Editing a minibinder against an archaeal transglycosylase SLT domain protein

Target sequence: MKKLLFVIFMLCSAAAWAQDIYDNAELVTGCPAWILRGIAGTESGYNPAAVGDDGISVGMFQINERYHDERARKYGEYNPYNSEQAVLIAGYIMADNIRRLSDILDAIAAYRQGVTGVRKHGRTEWYVNKVYKYGVKKYHE

Starting binder: MTMEEKLAEALRKAQRTVEESGLADDPGVKRLLARLEEVVAKSPDPGEAVEAVNSVIFIVKHAKAYREAQQ

In silico complex, binder last:
């Protein structure tokens, strides 16, 4: 009885809009939703309140706030702890990585290493594999 | 102001935002607006609908800014 009510509640609310943040970001940034979902899982375990790198990387997408002012000038002001906003920033970072690199796996790795890091050292396979695992295999299984 | 009135105002703001953005014919924005209409029509709570509309306003403004930055 409680399980049935829970499922019905999930289907009938604006919570469906919040669960679509990856699909919404794909529609406007062009970054595939599975990549953004994989990054969120890899970077924070889907925790909007996560803090890493001694306070510099924050939120579900672990956005490096050293570059906040530069990004705000380019894309408008955002709150990295608001996952609906942060997913757009992550999507635009990925769109730039995809545009600048010819290989989608290199572009994914560049989310962590930067484009320069991937070009100099090659992509970090463990990161790409983890993004793939969270973003693709979870929904196939 | 009632929540129904806030929803109507938010929808007018979203329409202006899309028109002023120049993205009204963009396929991604068209699909985003179609999803918004479904949520607004199905939501039992006008406050939740307002939040979805405000999210679309945010998305469209930042999509415009991003595309302008590519030029």
């Amino acid at each position: 009885m409680k399980k049935l009510l829970f499922v019905i509640f999930m289907l009938c609310s604006a919570a469906a809009w919040a669960q679509d943040i990856y699909d919404n970001a794909e529609l406007v940034t062009g970054c595939p939703a599975w990549i953004l979902r994989g990054i969120a899982g890899t970077e924070s375990g889907y925790n909007p309140a996560a803090v890493g790198d001694d306070g510099i990387s924050v939120g579900m997408f672990q956005i490096n706030e050293r570059y906040h002012d530069e990004r705000a000038r380019k894309y408008g002001e955002y709150n990295p702890y608001n996952s609906e906003q942060a997913v757009l920033i992550a999507g635009y970072i990925m769109a730039d990585n995809i545009r600048r690199l010819s290989d989608i796996l290199d572009a994914i790795a560049a989310y962590r290493q930067g484009v320069t890091g991937v070009r100099k050292h090659g992509r970090t396979e463990w990161y790409v594999n983890k993004v793939y695992k969270y973003g693709v295999k979870k929904y196939h299984e | 102001m009632t929540m129904e009135e806030k929803l109507a105002e938010a929808l007018r703001k979203a329409q202006r935002t899309v028109e002023e953005s120049g993205l009204a014919d963009d396929p991604g924005v068209k699909r985003l607006l179609a999803r918004l209409e479904e949520v607004v029509a199905k939501s039992p709570d006008p406050g939740e609908a307002v939040e979805a509309v405000n999210s679309v306003i945010f998305i469209v403004k930042h999509a415009k800014a991003y595309r302008e930055a590519q030029q």

The target is a transglycosylase SLT domain protein from an uncultured archaeon, and the binder is a helical chain of 71 residues. Binder helices 2 and 3 face a site that runs from the target's Trp17 past Asp23, Asn24, Leu27 and Val28, and takes in the Lys74 to Tyr78 stretch and a helix bearing Glu84, Gln85, Leu88, Tyr92 and Asp96. All structures and binding effects here are computed from modelled interfaces, not measured. Each mutant is built on the running best, initially the starting binder, and compared with it.

The first mutant combines I59T and A63Y in helix 3. One would expect it to bind the target far more weakly than the running best. Binder Ile59 rests on the target's Val28 and Leu88, and the backbone of binder Ala63 hydrogen-bonds to target Tyr92. The mutant cannot be placed reliably on the target. Threonine may cover the hydrophobic patch poorly, or tyrosine may be too large for its position; the pair does not separate these possibilities.

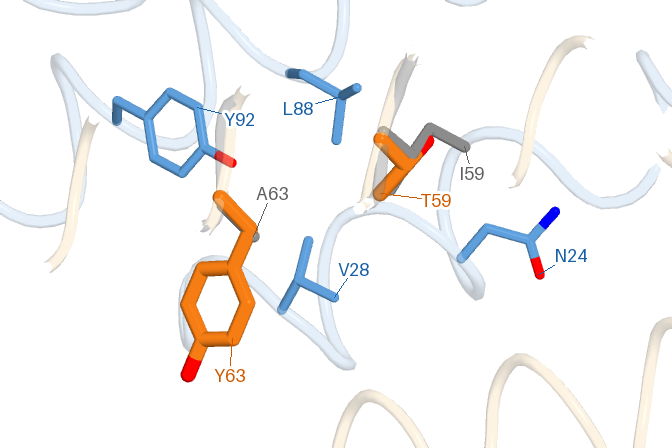
I59T and A63Y near target Val28, Leu88 and Tyr92, with old side chains in gray, new ones in orange and target residues in blue. Each close-up shows one of several predicted models, with close polar atoms joined by dashes; some don't hold up in repeat predictions, and the text doesn't count them.

Flag on A52F, in helix 3: a large affinity loss is predicted. Binder Ala52 lies against the target's Trp17, and with phenylalanine there the model finds no dependable binding arrangement. A methyl group probably leaves room for the indole ring that a phenyl ring takes away.

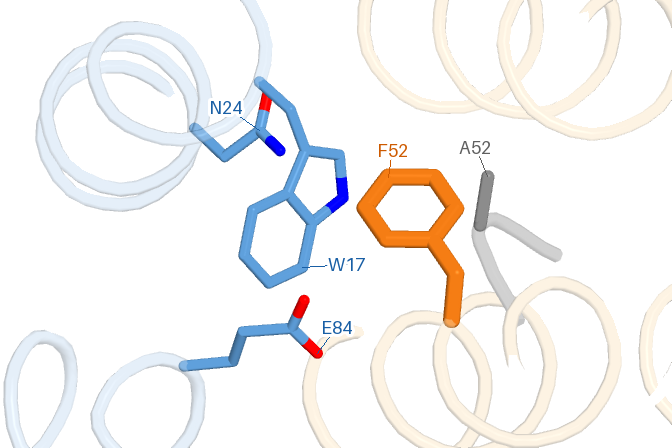
A52F with target Trp17, Asn24 and Glu84.

With A65K, also in helix 3, the binder is expected to bind more tightly. Binder Ala65 touches the target's Tyr75, while lysine reaches both Tyr75 and Gly76. Its long aliphatic stem plausibly covers more of this surface, although hydrogen bonds from binder His62 to target Tyr92 and from binder Gln70 to target Arg99 disappear. A65K joins the running best.

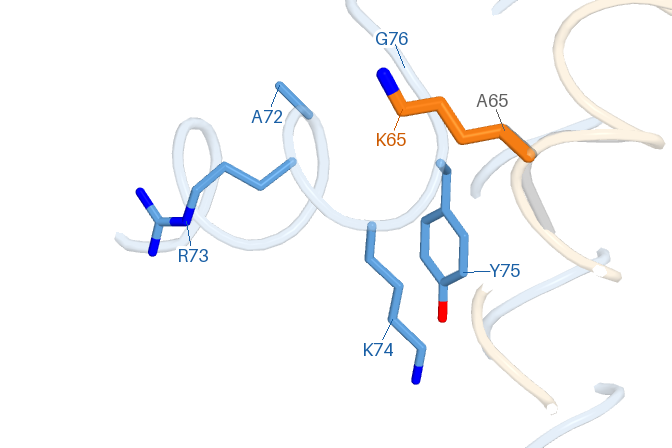
A65K beside the target stretch from Ala72 to Gly76.

One would expect the H62R mutant to bind more weakly than the running best. Binder His62, in helix 3, hydrogen-bonds to the target backbone at Tyr75, Gly76 and Glu77 and sits against Tyr75 and Gly76. Arginine keeps only the Gly76 contact and the Glu77 bond. The compact imidazole seems to fit this turn of backbone better than a long, flexible cation, and histidine stays.

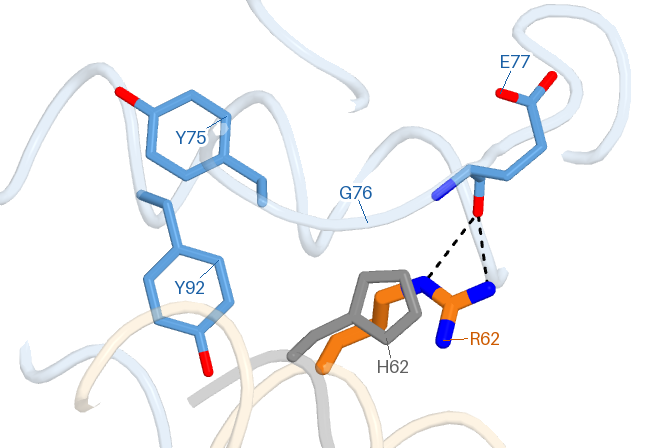
H62R with target Tyr75, Gly76, Glu77 and Tyr92.

Flag on Y66Q: the model predicts a steep drop in affinity. Binder Tyr66, in helix 3, contacts the target's Tyr75 and Tyr92 and hydrogen-bonds to its Asp96. The glutamine mutant yields no trustworthy complex. Glutamine can form hydrogen bonds, but it lacks the broad ring and the reach that likely let tyrosine do both jobs.

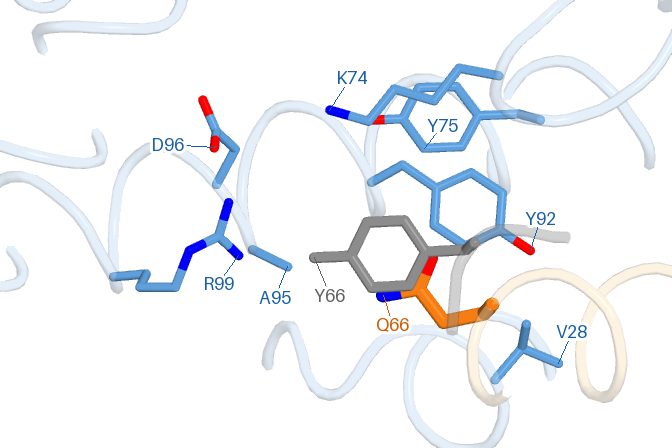
Y66Q among target Tyr75, Tyr92, Asp96 and Arg99.

With F58W and H62K together in helix 3, the binder is expected to bind much less tightly. Tryptophan at 58 meets the same target residues as phenylalanine: Tyr78, Gln85 and Leu88. Lysine at 62 touches target Gly76 and Leu88 and keeps the Glu77 backbone bond, but gives up the other backbone bonds and the Tyr75 contact. Binder Ala63 also loses its bond to target Tyr92. The losses at 62 resemble those of H62R, though the bulkier ring at 58 may share the blame.

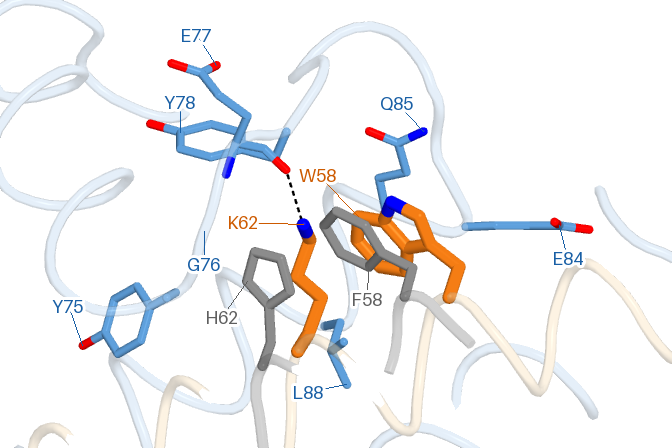
F58W and H62K with target Tyr75 to Tyr78, Gln85 and Leu88.

One would expect the mutant carrying A14L and K65R to bind more weakly than the running best. Binder position 14, in helix 1, makes no lasting target contact as either residue. Arginine at 65 stays on the target's Tyr75 and trades the Gly76 contact for a hydrogen bond to the Arg73 backbone. That may be a poor exchange, or the leucine may disturb the binder's own fold. Neither edit is kept.

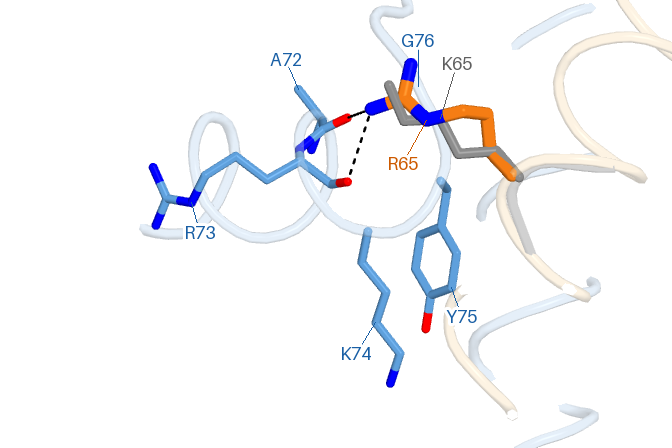
K65R with target Arg73, Tyr75 and Gly76.

Flag on R35H with F58K: a large predicted loss of affinity. In the running best, binder Arg35 in helix 2 forms a salt bridge with the target's Asp20, having paired with Asp23 at the start, and binder Phe58 lies on target Tyr78, Gln85 and Leu88. The mutant's position on the target is unresolved. Histidine is short and mostly neutral, and lysine brings charge to a partly hydrophobic patch, so either could be responsible.

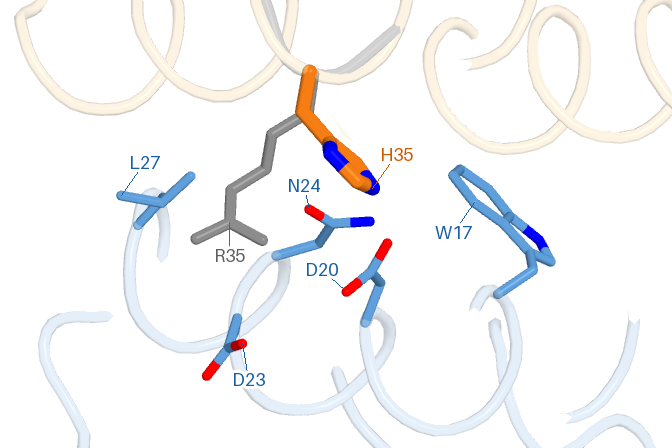
R35H near target Asp20, Asp23 and Asn24, with the mutant laid onto the earlier design's pose.

With R31Q and V39F, both in helix 2, the binder is expected to bind more tightly. Glutamine at 31 rests on the target's Leu27 just as arginine does. Phenylalanine at 39 keeps valine's contact with target Trp17 and extends to Ala15. Added aromatic surface beside the tryptophan is a reasonable explanation, but the edits arrive together and neither can claim the gain alone. Both enter the running best.

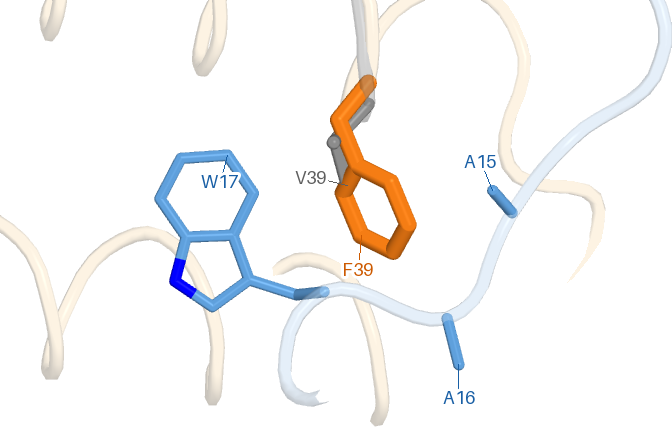
V39F with target Ala15, Ala16 and Trp17, the old binder laid onto the new pose.

The next mutant makes Y66Q on this updated background. One would expect it to bind far more weakly than the running best. This time there is a complex to inspect: glutamine still touches the target's Tyr75 and Tyr92, but the hydrogen bond to Asp96 is gone. Merely reaching the two target rings appears to be insufficient without tyrosine's hydroxyl and flat face.

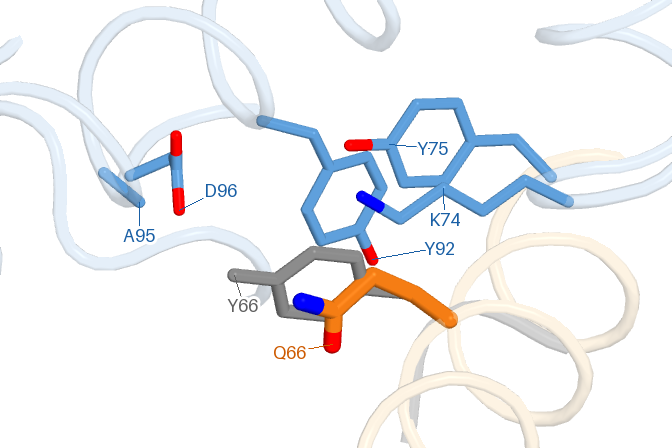
Y66Q with target Tyr75, Tyr92 and Asp96.

Flag on Q31K: essentially no change in predicted affinity. Lysine leans on the target's Leu27 as glutamine does. Elsewhere, binder Phe58 picks up target Tyr78, and binder Leu32 slips off target Leu27. The aliphatic stem at 31 probably supplies the contact, with the charge at its tip mattering little. Glutamine remains.

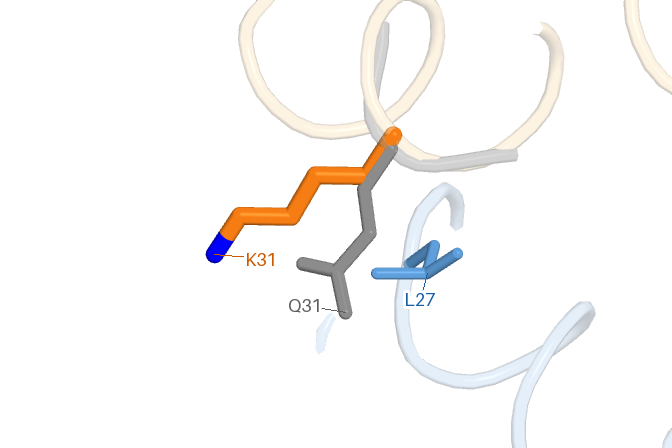
Q31K beside target Leu27.

With R35K in helix 2 and V53A in helix 3, the binder is expected to bind more tightly. Lysine preserves arginine's salt bridge to the target's Asp20 and hydrogen bond to Asn24, though it loses the Trp17 contact in this model. Binder position 53 has no persistent target contact before or after. Binder Tyr66 settles against target Asp96, while binder Ala63 loses its bond to target Tyr92. These shifts do not clearly explain the gain or assign it to one edit. Both edits are carried forward.

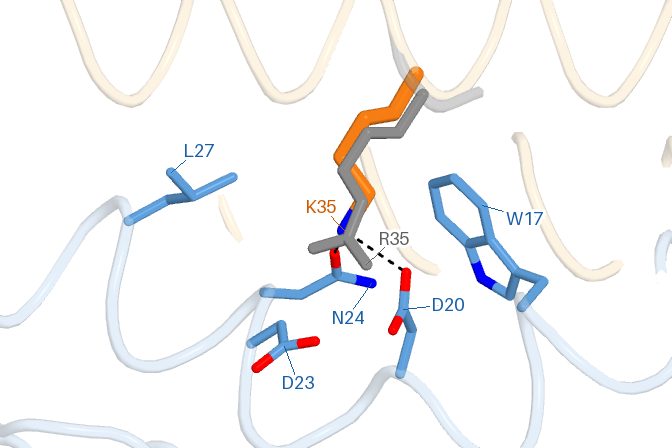
R35K with target Trp17, Asp20 and Asn24.

One would expect the mutant with Q31Y and F39I to bind far more weakly than the running best. Binder Gln31 touches the target's Leu27, and binder Phe39 here covers the target's Ala14 and Trp17. No credible docked arrangement emerges after the edits. Branched isoleucine may lose the reach of the ring at 39, or a rigid tyrosine may fit poorly at 31, where only flexible side chains have so far been tolerated.

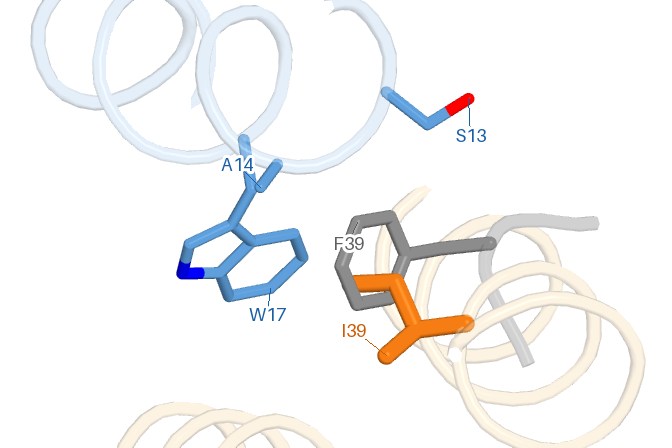
F39I near target Ser13, Ala14 and Trp17.

Flag on K35Q with Y66D: predicted affinity falls sharply. Binder Lys35 pairs with the target's Asp20 and Asn24, and binder Tyr66 engages target Tyr75, Tyr92 and Asp96. The model cannot seat this mutant with any certainty. Glutamine removes the charge needed for a salt bridge, while aspartate removes the ring and puts an acid near another acid. Both are plausible costs.

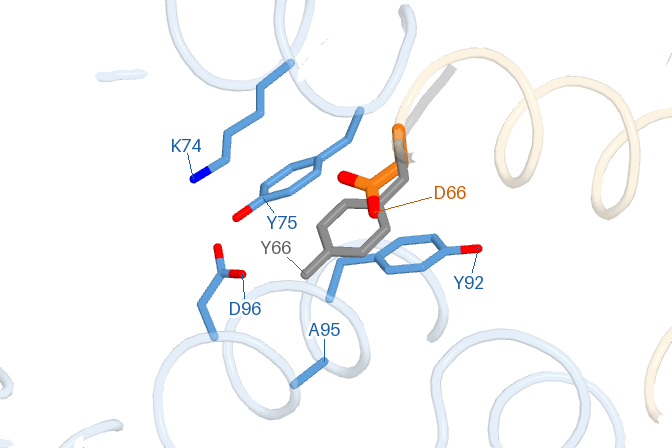
Y66D near target Tyr75, Tyr92 and Asp96, with the mutant laid onto the earlier design's pose.

With G28S in helix 2 and Y66D, the binder is expected to bind much less tightly. Binder Gly28 only grazes the target's Leu27, whereas serine hydrogen-bonds to its backbone and touches both Leu27 and Val28. Aspartate at 66 retains target Tyr92 but loses Tyr75 and Asp96. Binder His62 gains a bond to the target's Gly76 backbone, but binder Ile59, Ala63 and Ala69 lose contact with target Leu88, Val28 and Lys74, respectively. Given the Y66Q results, the missing tyrosine is the likelier cause, and the serine's own effect remains unknown.

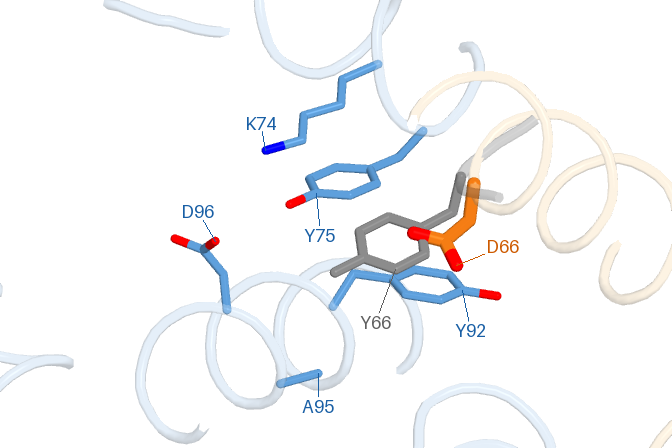
Y66D with target Lys74, Tyr75, Tyr92 and Asp96.

One would expect the F58L mutant to bind more tightly than the running best. Binder Phe58 at this stage contacts the target's Gln85 and Leu88; leucine contacts Glu84 and Gln85 instead. Binder Ala63 also leaves target Val28. The contacts alone do not account for the improvement, but a smaller nonpolar side chain may let helix 3 sit more comfortably. That reading is consistent with the poor predictions for the pairs containing tryptophan or lysine here. F58L joins the running best.

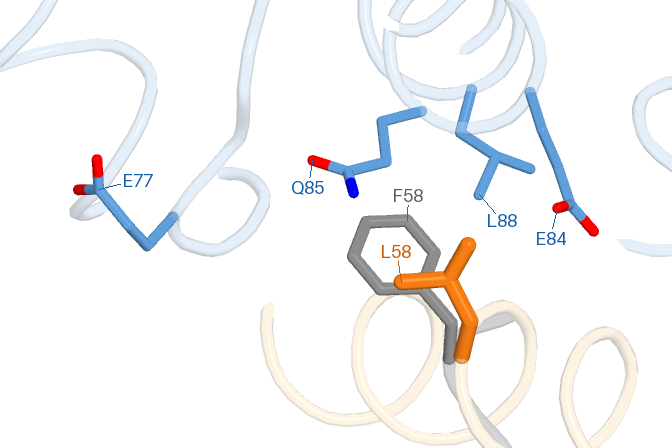
F58L with target Glu84, Gln85 and Leu88.

Flag on F39Y: predicted affinity is about unchanged. Binder Phe39 now lies on the target's Ala16 and Trp17, and tyrosine keeps only Trp17. Binder His62 gains a hydrogen bond to the target's Tyr75 backbone. Either ring appears to serve against the tryptophan, with no evident benefit from the hydroxyl, so phenylalanine stays.

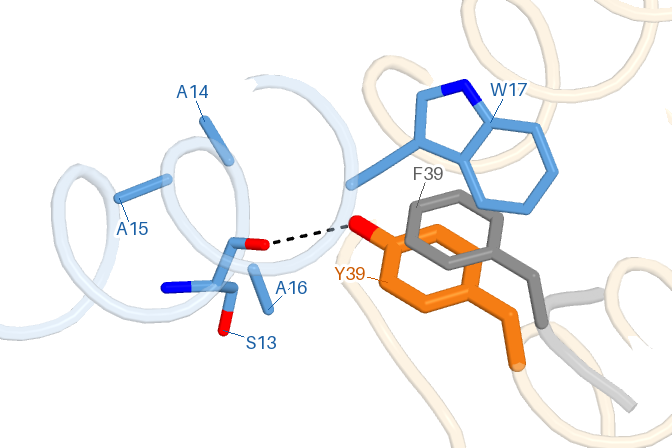
F39Y with target Ala16 and Trp17.

The best design overall carries R31Q, R35K, V39F, V53A, F58L and A65K. It is predicted to bind far more tightly than the starting binder, and its interface is modelled with confidence.

Final binder: MTMEEKLAEALRKAQRTVEESGLADDPGVKQLLAKLEEFVAKSPDPGEAVEAANSVILIVKHAKKYREAQQ

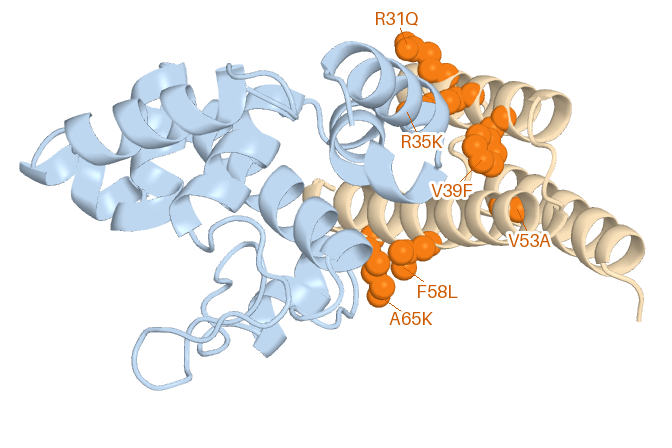
The whole final complex, with the target in pale blue, the binder in pale orange and side chains that differ from the start as orange spheres.

The predictions favor a binder that surrounds the target's Trp17 at one end of the site. Binder Leu32, Lys35, Leu36, Ala52, Ser55 and Val56 line that ring, along with an aromatic residue at 39, either phenylalanine or tyrosine. Position 52 is best left small. Lys35 supplies a positive charge for target Asp20 and a hydrogen bond to Asn24, while glutamine or lysine at 31 serves against target Leu27. In the middle, the models favor leucine over phenylalanine at 58, beside target Glu84 and Gln85, and retain Ile59 on target Val28 and Leu88.

At the other end, the predictions favor His62 against the target backbone around Gly76 and Glu77, Lys65 along target Tyr75 and Gly76, and especially Tyr66, which links target Tyr75, Tyr92 and Asp96. The clearest things to avoid are a bulky ring at 52, arginine at 62 and loss of the tyrosine at 66. Tyrosine at 31 or 63, neutral residues at 35, isoleucine at 39, tryptophan or lysine at 58, threonine at 59, lysine at 62 and arginine at 65 also warrant caution, though their poor predictions come only from paired edits.